# Editing a nanobody against a Prevotella DUF1573 protein

The nanobody covers a surface made mostly of β-strands on a DUF1573 domain-containing protein from an unclassified Prevotella. Hydrophobic side chains and exposed backbone mix there with several charged residues. All structures and binding outcomes described here are computed, not measured.

Target sequence: MKIHCGRIGIIVFFMCIVYSSCTKNKQKSLVLSKYECNFGKVRHGVLCADFVKLYNKGKKDIRVSRVGGDCGCTTVLIDRRIIVPGDSTVLHFSLDTKEKIGKIVNYIIIEANTDSVVHYVRLLATVE

Starting nanobody, numbered sequentially rather than by an antibody scheme: QVQLQESGGGLVQAGGSLRLSCAASGRTFSILAMGWFRQAPGKEREFVAAIVWSTGSTKYVDSVKGRFTISRDNSKNTVYLEMNSLKPEDTAVYYCGAHVAGAGDADDADAYNYWGQGTQVTVSS

This is the structural model for those sequences.
């Protein structure tokens, strides 16, 4: 009786539609082109520069409220803080290796109006 | 410390062209990006164009797209602004800025840590 496609299917569809709408809120909307940048072995005093793309894979505008590094050794420049659905922006950054030696781990921190508010890019280098 | 020196300003008739130069000296290896801003008398400073040092990626204000081109000479620590099809509305003091520290937006003057003295561009009708 439940298997009859015409009538019971409609009722199940309505309940599934409501439940599916609730579960859609769990989908990640901000996606980074990479989550780690490894500069490898570098001489101390070298400025290491790279970028990451921030994609809006969701259905609403994403607003980046804060960008920055976890220390004064990182420099950050963002092209645009508002990312419409289906679009992207670029976050440019550099790591200053002056007065550093050995293995370093630093983070770029991105805050946005997304389900996960905080996003990281890990920066790795071995300064010789 | 970074020092910036603009040159190439002057008087030009509408429809003409100018090329501005910005020579960077000092701790130039720290530069992530350079930009051009302009300020007309009685107006707020306006973003014109920016270039990211490492990638050559560029950004322009809409009013200059297709007319102005920002570029970098990799061998001279110099950024250029080629200005074509100039209009009287382009009349301003043009400033070169460098982003070397902190975080900011590419089109925000507050992101730029060092500035040149400015060069006057005057476009006569």
């Amino acid at each position: 009786m439940k298997i009859h496609c015409g009538r019971i299917g409609i009722i199940v569809f309505f309940m599934c539609i409501v439940y599916s709408s609730c579960t859609k809120n769990k989908q990640k909307s901000l996606v980074l082109s990479k989550y780690e940048c490894n500069f490898g072995k570098v001489r101390h005093g070298v400025l290491c520069a790279d970028f990451v793309k921030l994609y809006n894979k969701g259905k609403k505008d994403i607003r980046v409220s804060r960008v920055g590094g976890d220390c004064g050794c990182t420099t950050v420049l963002i092209d645009r803080r508002i990312i419409v659905p289906g679009d992207s922006t670029v976050l440019h950054f550099s790591l200053d290796t002056k007065e550093k030696i050995g293995k370093i781990v630093n983070y770029i921190i991105i805050e946005a109006n997304t389900d996960s508010v905080v996003h990281y890019v890990r920066l790795l280098a071995t300064v010789e | 410390q970074v020092q910036l020196q603009e040159s190439g300003g002057g008087l030009v008739q509408a429809g003409g062209s100018l090329r501005l130069s910005c020579a960077a000296s000092g701790r130039t290896f720290s530069i992530l990006a350079m930009g051009w801003f302009r300020q007309a008398p009685g107006k707020e400073r306006e973003f014109v164009a920016a270039i990211v040092w490492s990638t050559g990626s560029t950004k322009y204000v809409d009013s200059v797209k297709g007319r102005f081109t920002i570029s970098r000479d990799n061998s001279k620590n110099t950024v250029y602004l080629e200005m074509n099809s100039l209009k009287p509305e382009d009349t301003a003091v043009y400033y070169c800025g460098a982003h070397v520290a902190g975080a900011g937006d590419a089109d925000d003057a507050d992101a730029y840590n060092y500035w040149g003295q400015g060069t006057q561009v005057t476009v006569s009708s």

The binder's CDR3 runs along target strand T75–I78, making backbone hydrogen bonds through V100, G102, G104 and A106. In CDR1, L32 rests against target T75, V76, H92 and F93, while CDR2 reaches target F51, D79 and H92. Each round edits the best design so far, called the parent.

## S30Q, T55V and S57Y

Think of these edits as a large downgrade to predicted binding. In CDR2, Y57 gains a hydrogen bond to target D79 and packs against D79 and H92, but V55 gives up threonine's contact with target F51. In CDR1, Q30 stays peripheral and R27 loses its salt bridge to target D96. The losses may outweigh the gains, though no edit is isolated.

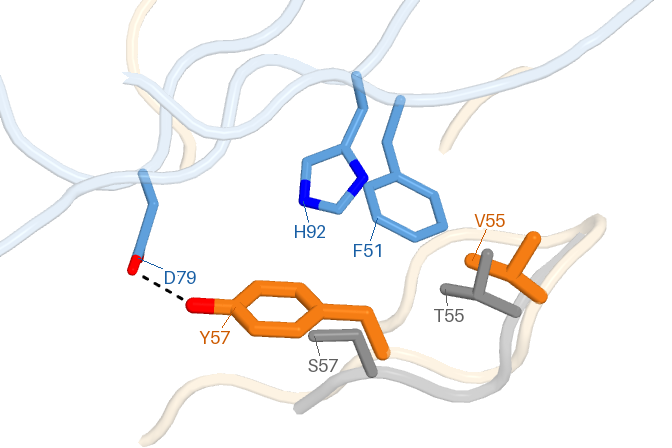
S57Y and T55V near target F51, D79 and H92, with old side chains gray, new ones orange and target residues blue. Here and below, any dashes link polar atoms that lie close in one sampled model; the text goes by what most predictions agree on, which may be fewer bonds.

## I31F

The short version for I31F: worse predicted binding. Either side chain at this CDR1 position only grazes target L47. The salt bridge from binder R27 to target D96 disappears, suggesting that the larger ring disturbs the loop.

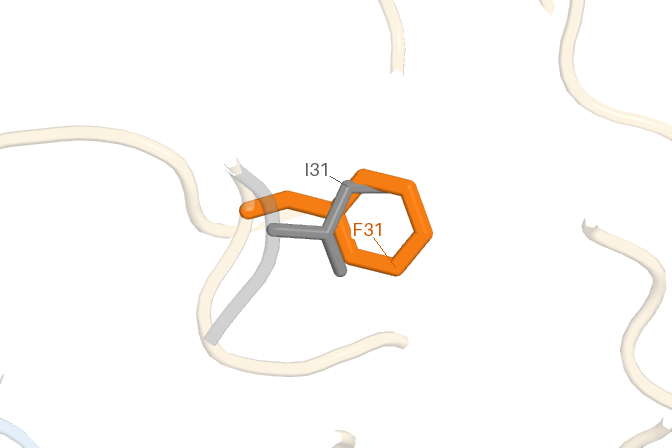
I31F, with no target residue near enough to be drawn.

## L32P, S54A and K59T

With these edits, the binder is predicted to bind far less avidly. The parent's L32 supplies hydrophobic packing, S54 brushes target A49, and K59 hydrogen-bonds to the target backbone at D79. The variant cannot be placed reliably, so distortion of CDR1 by proline is only one possible cause.

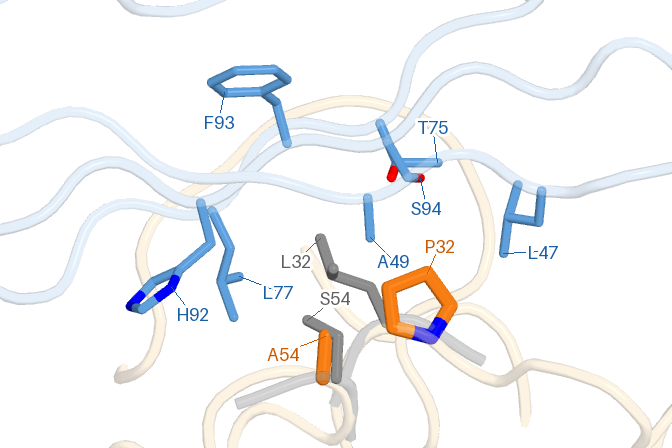
L32P and S54A near target L47, A49, T75, H92 and F93.

## T55V, G102D and D105E

Should these edits be adopted, the target is expected to be held much more weakly. In the parent, T55 touches target F51, G102 bonds to the backbone of target V76, and D105 pairs with target R81. Glutamate keeps the charge but lengthens the side chain, while aspartate restricts the backbone more than glycine does. No dependable model shows which change matters.

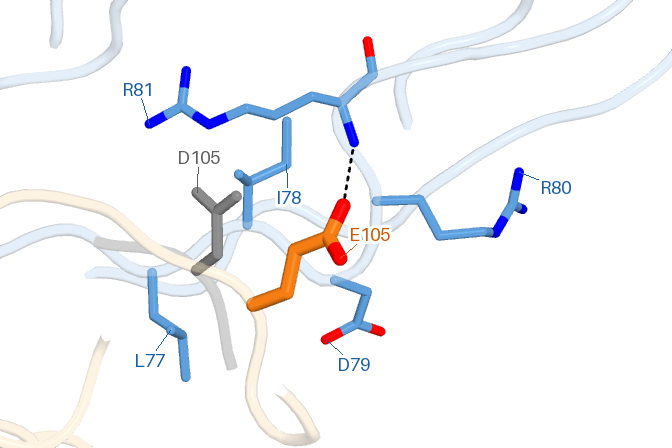
D105E beside target residues L77 through R81.

## R27I, S30N and A106I

After these edits, the binder shows a computed gain in affinity over the parent. In CDR3, I106 keeps the backbone bond to target I78 and extends its packing from target L77 to D79. In CDR1, I27 forfeits the salt bridge to target D96 but removes a positive charge near target K98, and N30 remains marginal. Credit cannot be divided, and all three edits carry forward.

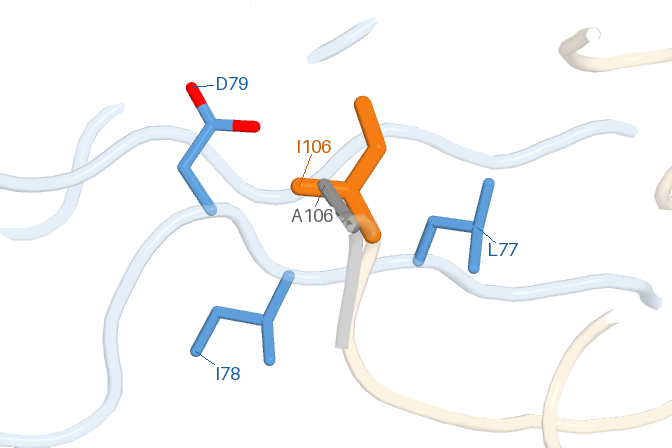
A106I beside target L77, I78 and D79.

## F29L, G102V and G104R

This set amounts to a large downgrade in modelled binding. The parent's F29 lies against target D96, and its CDR3 glycines pair with the target backbone at V76 and I78. Added side chains may hinder that pairing, but the variant's placement is uncertain.

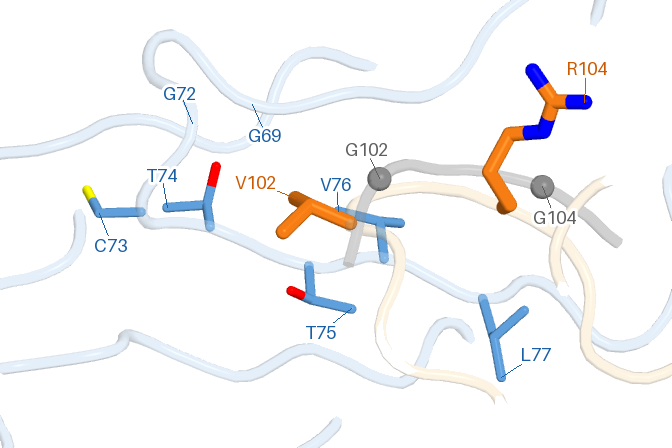
G102V and G104R laid onto the parent's pose, near target T74, T75, V76 and L77.

## I31A, S54R and H99K

In short, the prediction for these edits is much worse binding. Binder I31 and S54 make only glancing contacts in the parent, whereas H99 in CDR3 sits against target T75 and L77. A flexible, charged lysine may replace that ring poorly, although no reliable complex emerges to support this.

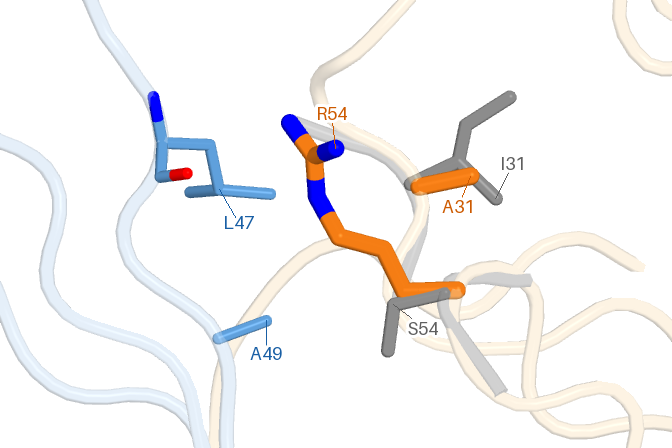
S54R and I31A laid onto the parent's pose, near target L47 and A49.

## L32F, G102L and I106V

With these edits, the binder is expected to bind much less avidly. They enlarge residue 32, already packed against target T75, L77, H92 and F93, replace a strand-pairing glycine, and trim residue 106 beside target L77. Crowding is plausible, but the bound arrangement is unresolved.

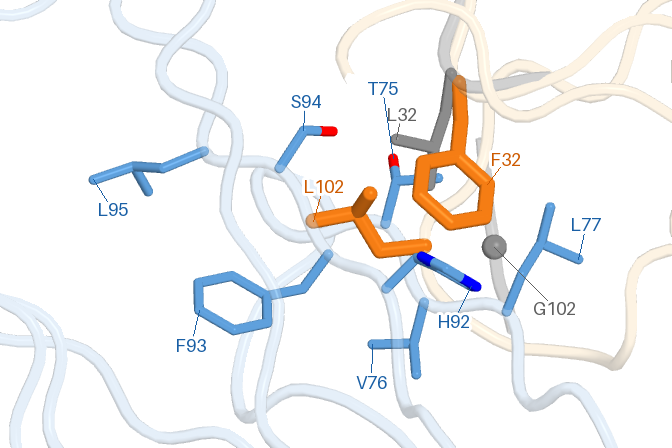
L32F and G102L laid onto the parent's pose, near target T75, V76, L77, H92 and F93.

## F29L, N30S and L32F

Should these CDR1 edits be adopted, the predicted hold on the target is far weaker. L29 loses phenylalanine's contact with target D96, and S30, like asparagine, only skims target L47. F32 keeps leucine's partners and adds target S94, but this wider contact does not rescue the combination.

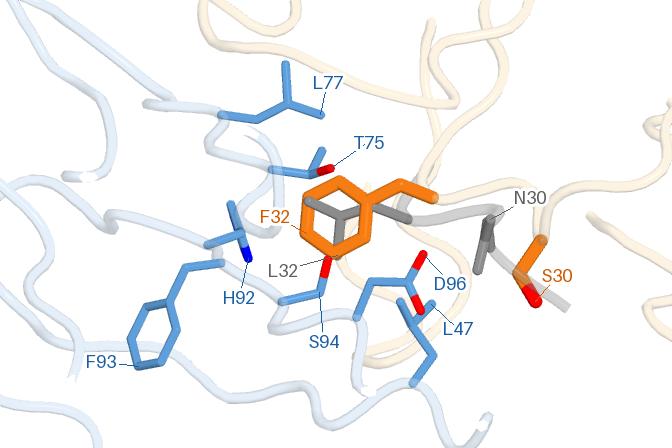
L32F and N30S near target L47, T75, H92, F93 and S94.

## I27R, S54H and S57W

After these edits, modelled affinity rises above the parent's. Rings replace two CDR2 serines that scarcely reach the target: H54 meets target L47 and A49, and W57 covers target D79 and H92. R27 returns near the like charge of target K98. The added packing plausibly explains the gain, and this variant becomes the parent.

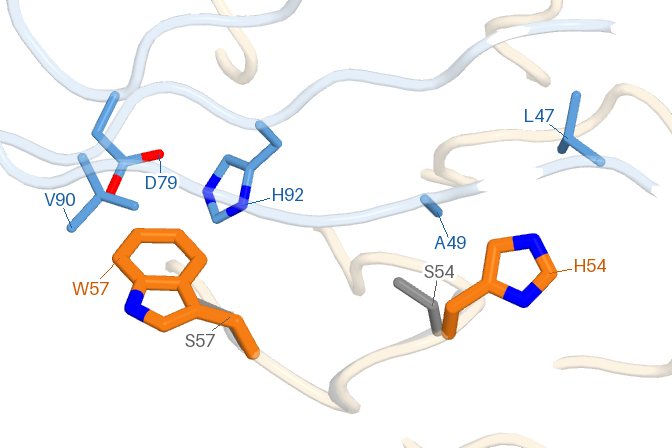
S57W and S54H near target L47, A49, D79, V90 and H92.

## G104R

Think of G104R as a large downgrade to computed binding. Arginine retains the backbone bonds to target V76 and I78 but adds no contact of its own. Binder H99 loses its packing with target T75, while binder I106 gains packing with target L77. These small shifts do not explain so large a drop.

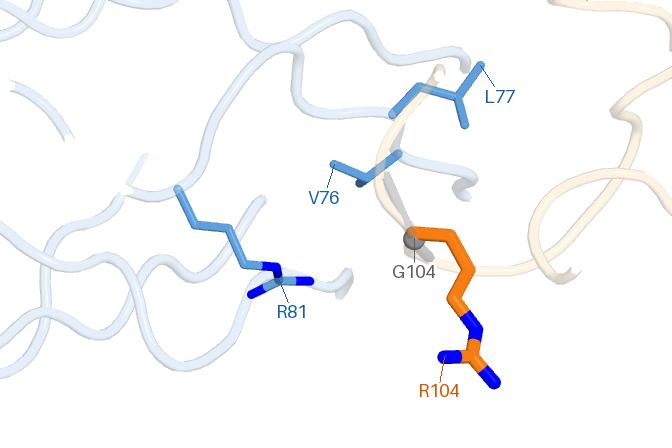
G104R near target V76, L77 and R81.

## N30M, K59R and I106F

The short version for these edits: far worse predicted binding. M30 cannot keep asparagine's hydrogen bond to target D96, while R59 preserves the bond to the backbone of target D79. F106 spreads over target L77, D79 and H92 as binder L32 loses its contact with L77. Both the lost polar bond and the extra bulk may contribute.

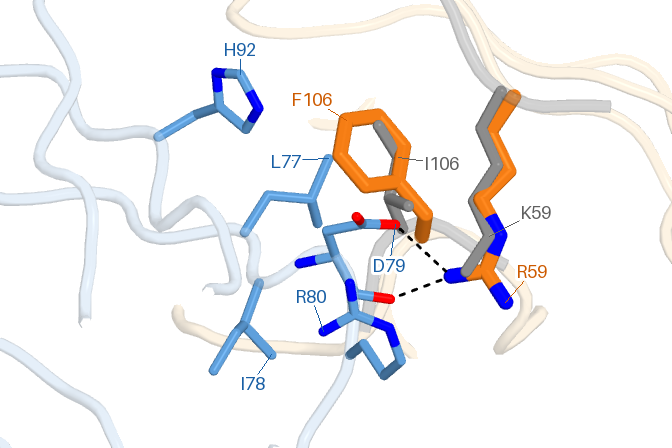
I106F and K59R near target L77, I78, D79 and H92.

## H54S

With H54S, the binder is predicted to bind less avidly. Histidine lies against target L47 and A49, whereas serine hardly reaches A49. This single edit suggests that the ring earns its place by covering that small hydrophobic patch.

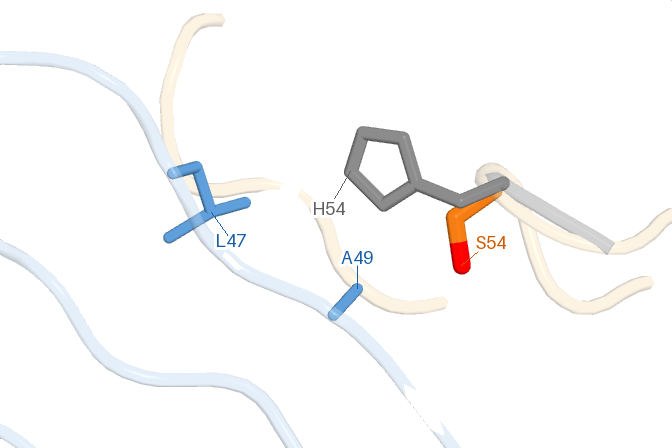
H54S beside target L47 and A49.

## I106A

Should I106A be adopted, the target is expected to be held more tightly. In this parent, I106 offers only its backbone bond to target I78; alanine keeps it and nestles against target L77. Binder K59 gains a salt bridge to target D79, H99 a hydrogen bond to the backbone of target V76, and D105 packing with target I78, although L32 loses target L77. The smaller side chain may let the loops settle better, and the edit is kept.

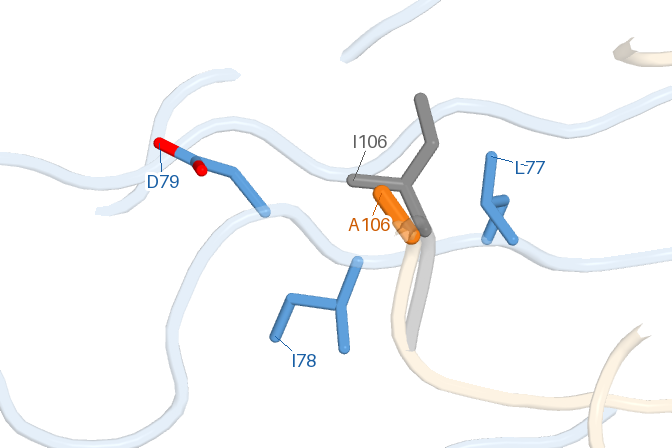
I106A beside target L77, I78 and D79.

## F29M, V52T and A106F

After these edits, the binder shows a large computed loss in affinity. M29 stays peripheral, and T52 retains valine's contact with target H92. F106 reaches target D79, while binder W57 loses its packing and K59 its salt bridge there. The phenyl ring may be displacing CDR2, though its effect is not isolated.

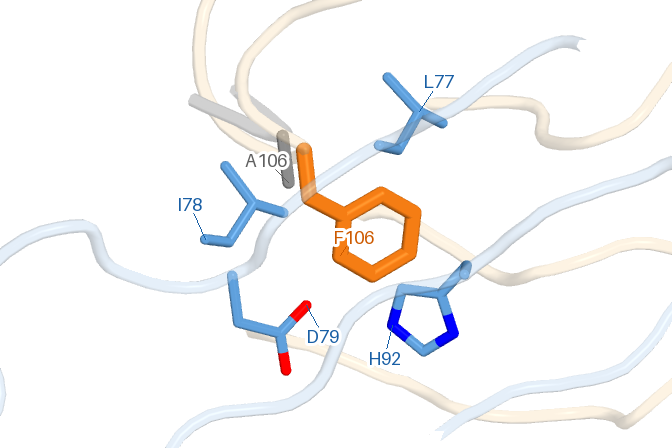
A106F near target L77, I78, D79 and H92.

## W57N

Think of W57N as a large downgrade to predicted binding. Tryptophan spans target D79, V90 and H92, while asparagine keeps only H92. Binder K59 also loses its salt bridge to target D79, so the indole probably both buries surface and supports its neighbor.

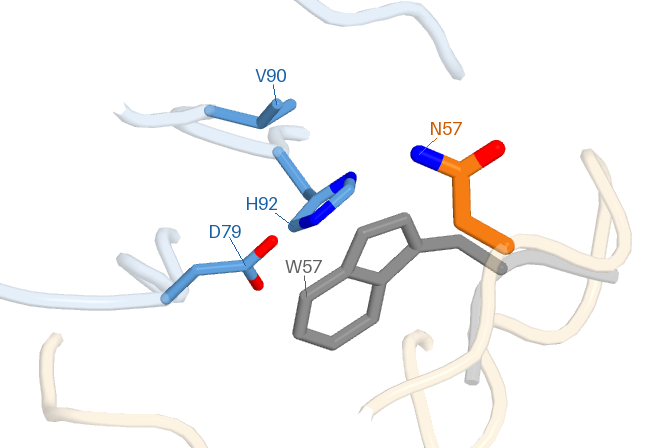
W57N near target D79, V90 and H92.

## The final design

The best design is the one produced by I106A. It differs from the start by S30N, S54H and S57W, has a confidently modelled interface, and is predicted to bind far better.

Final sequence: QVQLQESGGGLVQAGGSLRLSCAASGRTFNILAMGWFRQAPGKEREFVAAIVWHTGWTKYVDSVKGRFTISRDNSKNTVYLEMNSLKPEDTAVYYCGAHVAGAGDADDADAYNYWGQGTQVTVSS

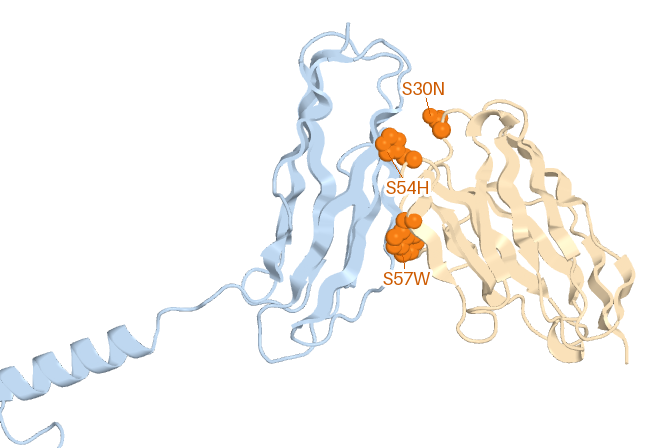
The whole final complex, with the target pale blue, the binder pale orange and side chains that differ from the start as orange spheres.

## What this target wants from a binder

The predictions favor a CDR3 that pairs its backbone with target T75–I78 through small residues: glycine over arginine at 104 and alanine over isoleucine at 106. Binder G102 probably belongs with them, though it is edited only in combinations. Around this core, binder L32 and H99 supply packing, while K59 and D105 complement the charges of target D79 and R81.

In CDR2, the predictions favor histidine at 54, beside target A49, and tryptophan at 57, across target D79, V90 and H92. A ring at 57 is no guarantee, since the set containing tyrosine there fares poorly. Binder N30 can hydrogen-bond to target D96, but its separate value is untested.

The models argue against adding bulk along the paired CDR3 strand, shrinking the CDR2 rings and, on evidence from combined edits only, replacing binder L32 with proline or phenylalanine.